Student: How does a binder grip a surface where greasy side chains sit among acidic ones? The target is a nucleotidyltransferase domain-containing protein from Chitinophagaceae, and the starting design is a helical minibinder of 64 residues.

Target: MTTQQTQILSQIKQSILAIDNNADVLLFGSRARGDFKEDSDWDILVLTENLVDNNLKRNISDNLFYLELDNAIAISTVIVNKKNWADNFKGYPLFFEVKKDGFYI

Starting design: MKRFRKALKRIKKLLSEEEAYAKFREKAGKLYFKKKGEITEENMDDILVAILEEALRQYKEENQ

Modelled complex:
């Protein structure tokens, strides 16, 4: 992983933690696997201890928008409650993808 | 959000000078703040692209 990629991931993490200080933040998808194209999204999983409501989603999106502008990237987030993730996502393709290739950032 | 990223990369190339991009970025940020309440999962790519194109239009009007 390049220095630029590491810096972008750090900025993504900090932007999310500014809204949800206790969140776990993971990279998944093609950028985690290393088979991404230049125009691939940065696929981010946010595991929150809070209720996932529109206010949380909007606040995270607001912070990430400026980061997208600064780096000319698109960030795609999936926001899931930690307990819901553990209890209800194990049969879904996303869970397997994250467990196989994803990592904490 | 493939269209958003494509549009943004194109604009960053067009406004490759740092000061020019900074002026565009400021306009895009203001438009986002104004329109963010209208954004849904279904229309996000469309609205974000529209924001970028309007910000570029405003930049060109003020700097040409």
């Amino acid at each position: 992983m390049t220095t630029q990629q590491t810096q972008i991931l750090s900025q993504i993490k900090q932007s999310i933690l500014a809204i949800d200080n206790n969140a776990d933040v993971l990279l998944f998808g093609s950028r985690a696997r290393g088979d991404f194209k230049e125009d691939s999204d940065w696929d981010i999983l946010v595991l929150t201890e809070n209720l996932v409501d529109n206010n949380l989603k909007r606040n995270i999106s607001d912070n990430l928008f400026y980061l997208e502008l600064d780096n000319a990237i698109a960030i795609s987030t999936v926001i899931v409650n930690k307990k819901n993730w553990a209890d209800n996502f194990k049969g879904y393709p996303l869970f397997f993808e994250v467990k196989k290739d994803g990592f904490y950032i | 959000m493939k269209r958003f990223r494509k549009a943004l990369k194109r604009i960053k190339k067009l406004l490759s000078e740092e000061e020019a991009y900074a002026k565009f970025r400021e306009k895009a940020g203001k438009l986002y703040f104004k329109k963010k309440g209208e954004i849904t999962e279904e229309n996000m790519d469309d609205i974000l692209v529209a924001i970028l194109e309007e910000a570029l239009r405003q930049y060109k009007e003020e700097n040409q």

Tutor: Covering nonpolar groups pays, but burying a charge without a partner costs. Here a target helix displays F65, Y66 and L69 among D62, E68 and D70, with E38 and D39 on a nearby loop. All the structures are computed, and every change in binding is a prediction rather than a measurement.

Student: What does Y32->L do, in the binder's second helix?

Tutor: Y32 hydrogen-bonds to target D62 and lies against D62 and F65. With leucine, predicted binding is much weaker, and no reliable placement on the target emerges. Leucine has neither ring nor hydroxyl, so either loss could matter.

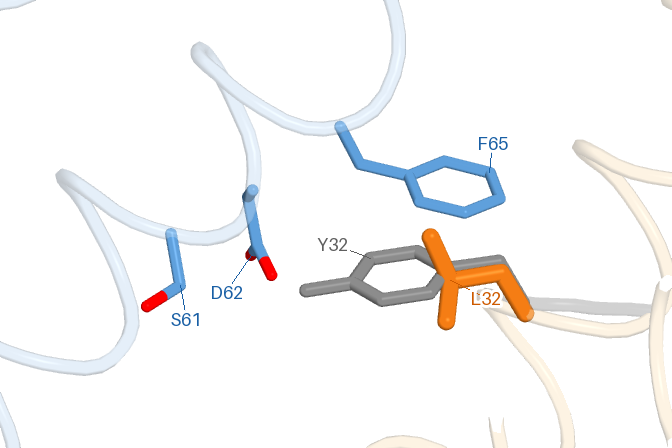
Y32->L overlaid on the earlier complex, with the old side chain gray, the new one orange and target S61, D62 and F65 blue. Each close-up shows one of several predicted models, with close polar atoms joined by dashes; only those that persist from model to model count as bonds in the text.

Student: And Y32->F, which keeps the ring?

Tutor: It removes only the hydroxyl that bonds to target D62. This is computed to be very unfavorable, again with uncertain docking. The ring alone is apparently not enough.

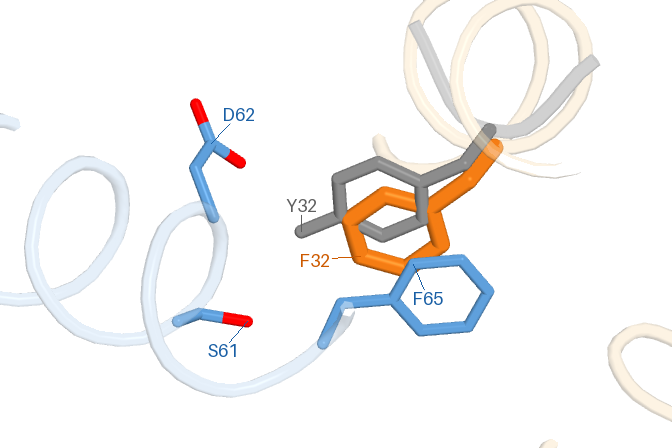
Y32->F beside target S61, D62 and F65.

Student: What about L8->R, in the first helix?

Tutor: L8 rests on target L69 and A72. The variant ranks far worse and has no dependable bound arrangement. A charge is probably costly against those nonpolar side chains.

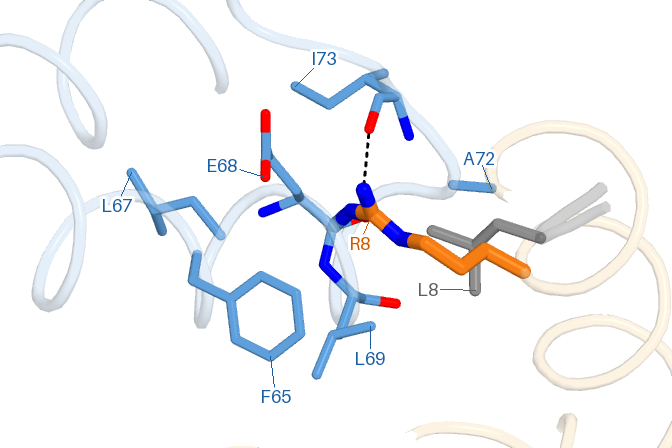
L8->R near target E68, L69, A72 and I73.

Student: How does L8->K compare?

Tutor: Lysine replaces the same contact with target L69 and A72, and is strongly disfavored by the calculation. Its position is unresolved, but a slimmer cation presumably faces the same burial cost.

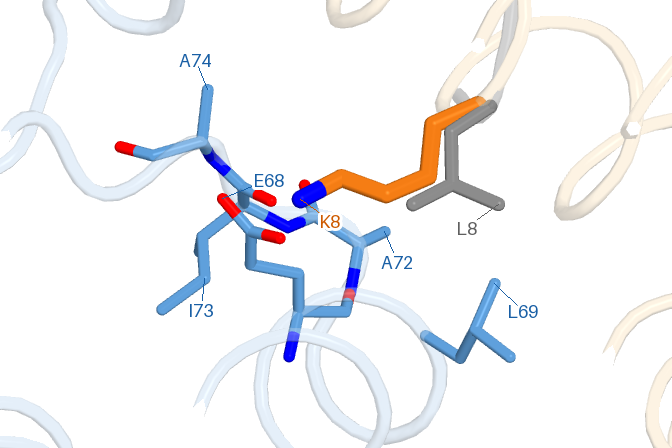
L8->K overlaid on the earlier complex near target E68, L69 and A72.

Student: Back in the second helix, what does Y32->M give?

Tutor: Flexible methionine replaces the tyrosine touching target D62 and F65. It is predicted to be very damaging, with no trustworthy complex. Like leucine and phenylalanine, it cannot supply the hydroxyl's hydrogen bond, which may be their shared problem.

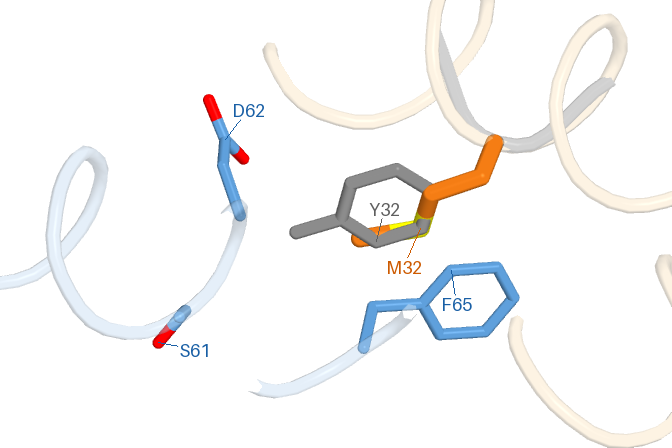
Y32->M overlaid on the earlier complex beside target S61, D62 and F65.

Student: What happens with R25->K, in the same helix?

Tutor: R25 lies against target L69 and D70 and forms a salt bridge with D70. Predicted binding is weaker, and the docking is uncertain. Since the charge remains, arginine's reach or its flat guanidinium group may matter.

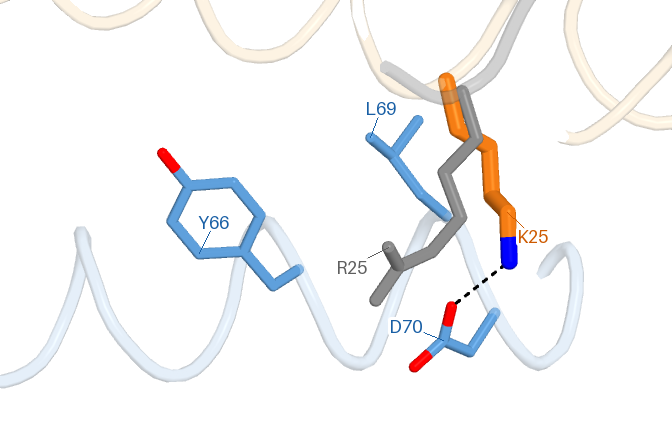
R25->K near target Y66, L69 and D70.

Student: And G29->F together with L48->M?

Tutor: G29, in the second helix, only grazes target F65 and Y66, while L48, in the third, rests on F65. The pair ranks far worse, and the binder finds no secure placement. A ring might crowd the space glycine leaves, but the two edits cannot be judged separately.

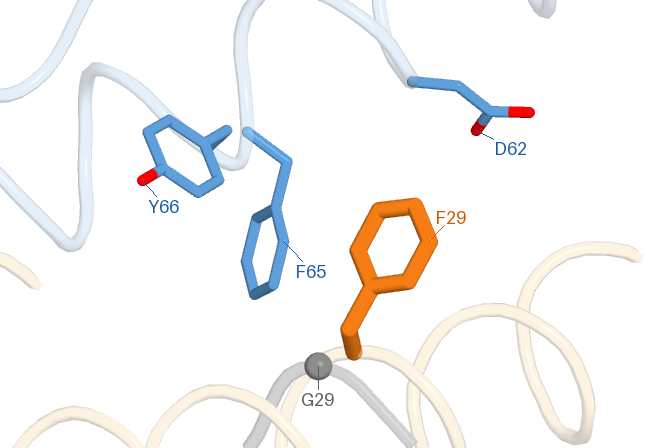
G29->F near target D62, F65 and Y66.

Student: What does K36->R do, toward the end of the second helix?

Tutor: K36 touches target D62 and forms a salt bridge with it. The edit is computed to be favorable, and this variant becomes the running best. R36 keeps the bridge and also contacts target R58, despite their like charges. Binder Y32 moves its hydrogen bond from target D62 to S61. The broader contact may outweigh the repulsion.

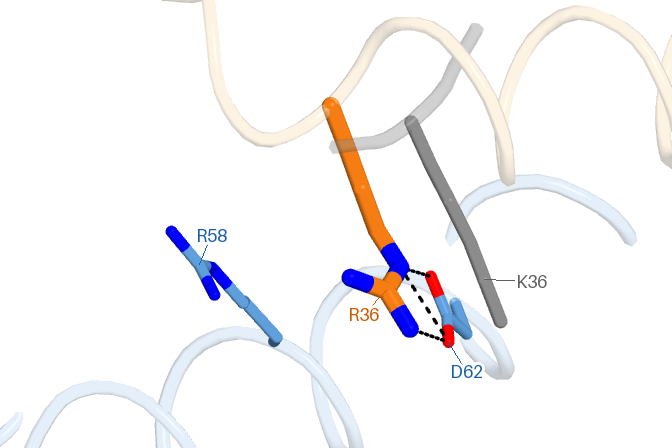
K36->R beside target R58 and D62.

Student: With R36 in place, how does R25->K fare?

Tutor: R25 now lies against target Y66 and D70, still bridging to D70. The variant ranks worse than the running best. K25 keeps the bridge but touches L69 instead of Y66, while binder Y21 loses its packing on L69 and Y32 returns to D62. A salt bridge seems to be only part of what arginine provides.

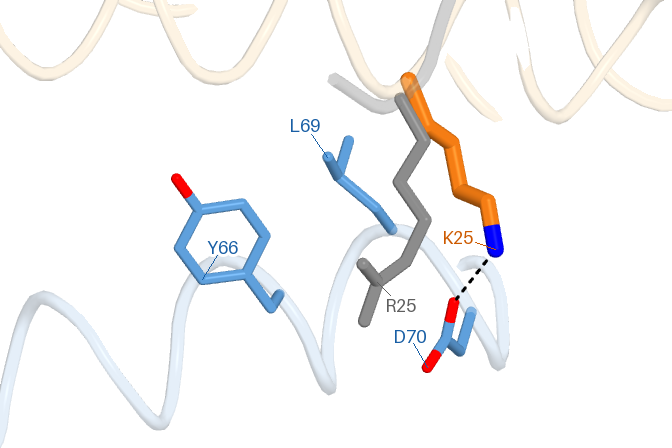
R25->K in the R36 design, near target Y66, L69 and D70.

Student: What about G37->D with E41->D?

Tutor: Neither binder residue, G37 in the second helix or E41 in the third, has a lasting target contact. The pair is predicted to be advantageous, so both edits join R36 in the running best. D37 forms a salt bridge with target R58, while binder D41 still makes no steady contact. The bridge is the likelier cause, perhaps offsetting the charge of nearby R36, but neither edit appears alone.

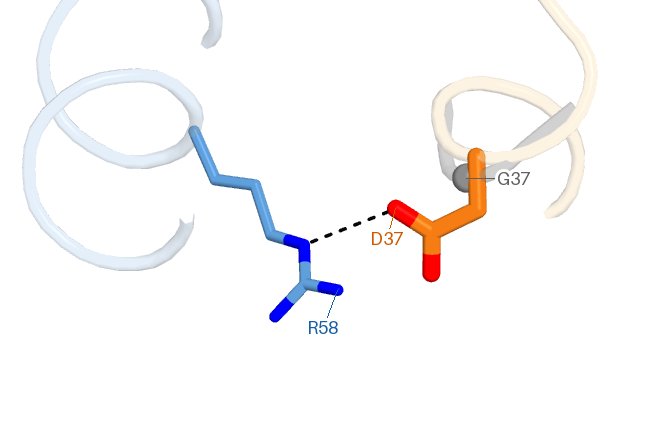
G37->D beside target R58.

Student: What comes of M1->K with L8->K?

Tutor: M1, at the binder's loop-like start, touches target A74, and L8 still covers L69 and A72. Predicted binding is much weaker. Yet K1 bridges to target E68 and hydrogen-bonds to the I75 backbone, and K8 bonds to the backbone of E68 and I73. Elsewhere, binder A28 leaves target F65 and Y32 leaves S61. New polar contacts may not repay burying a charge. That fits the earlier result for L8->K alone, though it leaves the effect of K1 unknown.

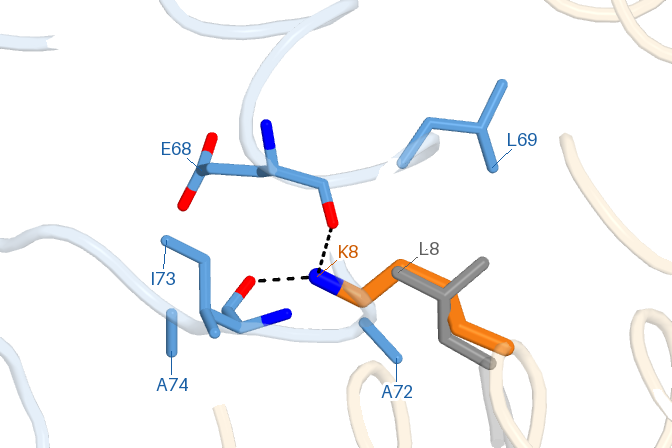
L8->K among target E68, L69, A72, I73 and A74.

Student: And K9->Q, in the first helix?

Tutor: K9 forms a salt bridge with target E38. Glutamine is disfavored by the calculation. It only brushes E38 and A72, so the lost charge pairing is the probable cause.

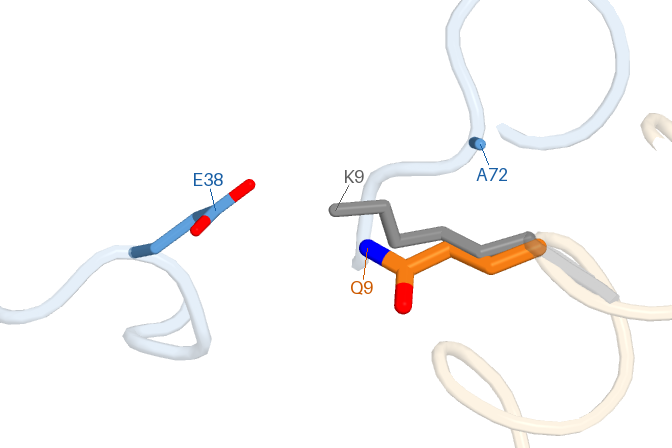
K9->Q near target E38 and A72.

Student: How about M1->F with Y32->V?

Tutor: M1 sits on target A74, and Y32 bonds to S61 while contacting S61, D62 and F65. The combination is computed to be very unfavorable, and how it would dock is unclear. Earlier replacements of Y32 make valine a suspect, but phenylalanine could contribute.

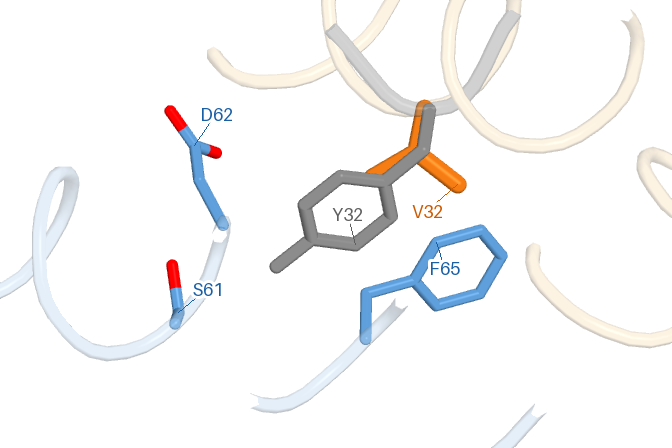
Y32->V overlaid on the earlier complex beside target S61, D62 and F65.

Student: What does K2->R do, at the start of the first helix?

Tutor: K2 makes only glancing contact with target D39. The variant ranks worse. R2 touches D39 just as lightly, so the contacts do not explain the result.

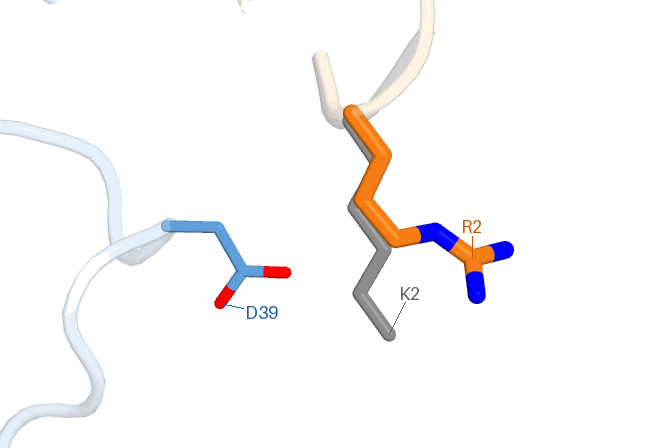
K2->R near target D39.

Student: And M1->I on its own?

Tutor: This edit alters the side chain resting on target A74, and is predicted to be very damaging. I1 merely skims target D41, E68, A74 and I75. Farther away, binder A28 loses target F65 and Y32 loses S61. The shorter, branched side chain may fit less well and shift the whole binder.

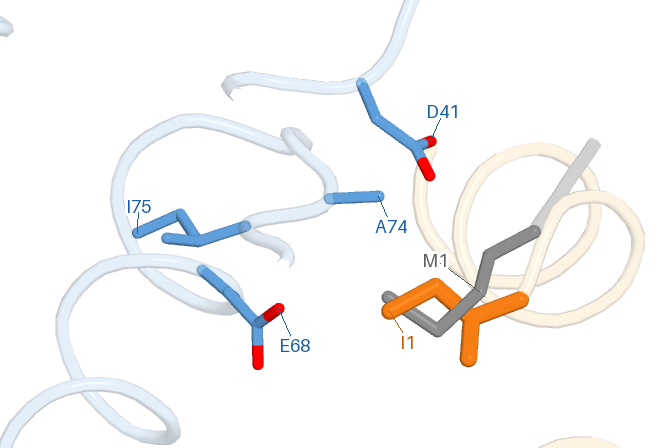
M1->I near target D41, E68, A74 and I75.

Student: What happens with R25->Q?

Tutor: R25 has its contact with target Y66 and its bridge to D70. With glutamine, predicted binding is much weaker. Q25 offers only a hydrogen bond to D70, and the A28 and Y32 contacts with target F65 and S61, respectively, disappear. Lysine keeps the charge and costs less, which suggests that both charge and shape count.

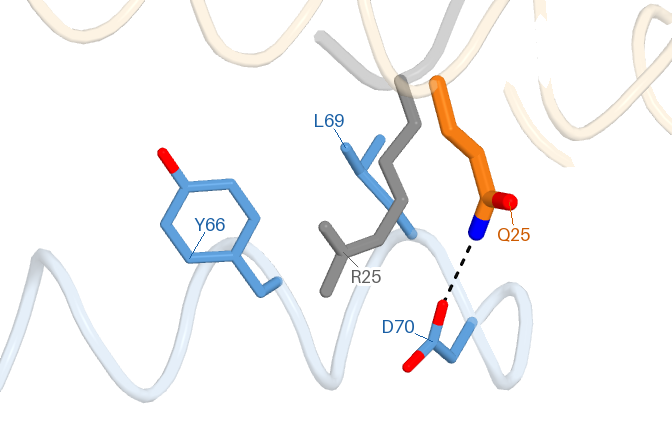
R25->Q near target Y66, L69 and D70.

Student: What about L48->K, in the third helix?

Tutor: In the running best, L48 is only just in reach of target F65. The edit is favored by the calculation and is carried forward. K48 lies against F65 and forms a salt bridge with target E68, although binder Y32 stops packing on D62. Lysine probably suits this boundary because its carbon chain can cover the ring while its charged tip reaches the acid.

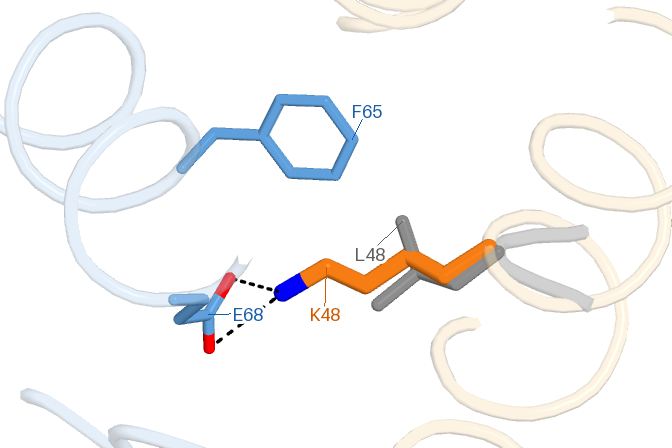
L48->K beside target F65 and E68.

Student: And K2->I?

Tutor: K2 now rests against target D39. Isoleucine is predicted to be tolerated, ranking about the same, so the running best keeps K2. I2 also touches D39, while binder K6 gains a salt bridge to it and A28 picks up target L69. K6 may compensate for the missing charge.

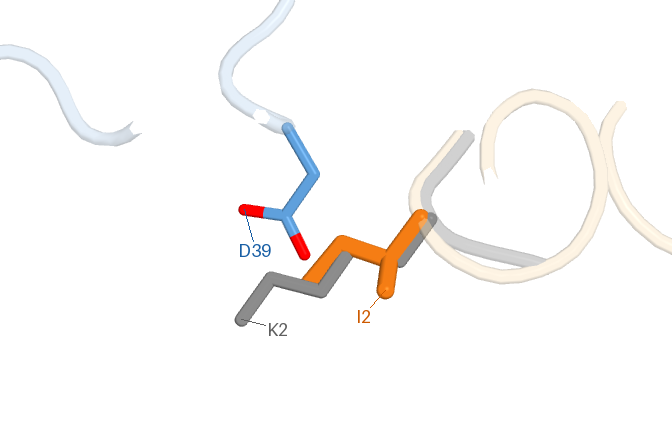
K2->I beside target D39.

Student: What does F4->V do, in the first helix?

Tutor: F4 lies against target F65 and E68. The variant ranks far worse. V4 makes no lasting contact, and its neighbors rearrange: binder M1 and R5 lose hydrogen bonds to target D41 and A72, and A28 moves from F65 to L69. Valine is probably too short to fill the ring's place.

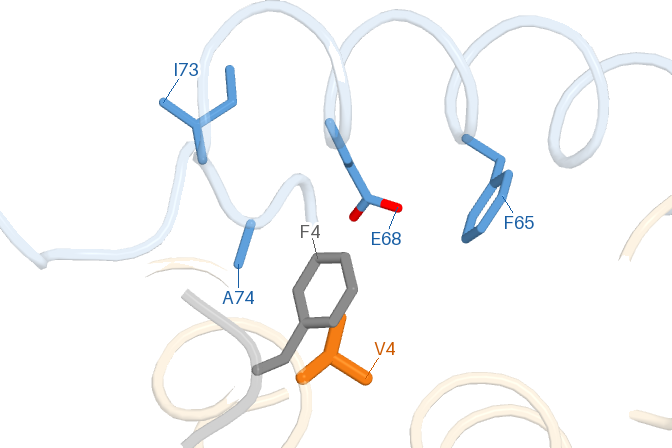
F4->V near target F65, E68, I73 and A74.

Student: Which design is best overall?

Tutor: The one carrying K36->R, G37->D, E41->D and L48->K. Its predicted binding is much stronger than that of the starting design, and its interface is modelled with confidence.

Final design: MKRFRKALKRIKKLLSEEEAYAKFREKAGKLYFKKRDEITDENMDDIKVAILEEALRQYKEENQ

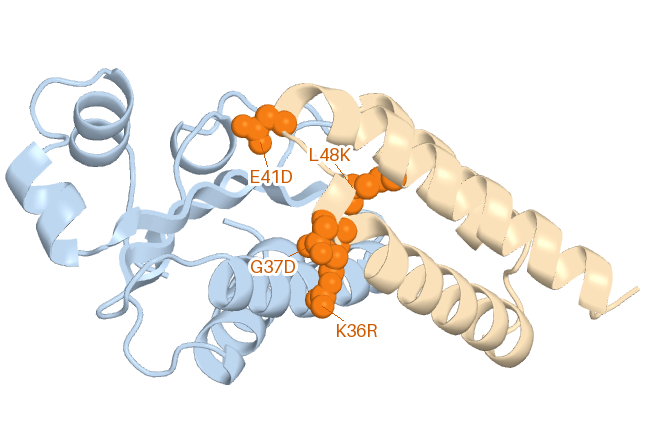
The final complex, with the target pale blue, the binder pale orange and side chains that differ from the start as orange spheres.

Student: So what does this target want from a binder?

Tutor: The predictions favor a nonpolar center with matched charges around it. On the binder, that means aromatic F4 against target F65, leucine at position 8 over L69 and A72, and methionine rather than isoleucine at position 1 on A74. Position 32 favors tyrosine, with its ring on F65 and its hydroxyl available to S61 or D62.

Around that center, they favor arginine at 25 for target D70 and Y66, arginine at 36 for D62, lysine at 9 near E38, and lysine at 48 spanning F65 and E68. Aspartate at 37 complements target R58, though its predicted benefit is seen only together with E41->D.

They disfavor a positive charge at position 8, a small side chain at 4, losing the hydroxyl at 32, and neutral glutamine at 9 or 25. Even swaps between lysine and arginine need checking, because the computed preference depends on the position.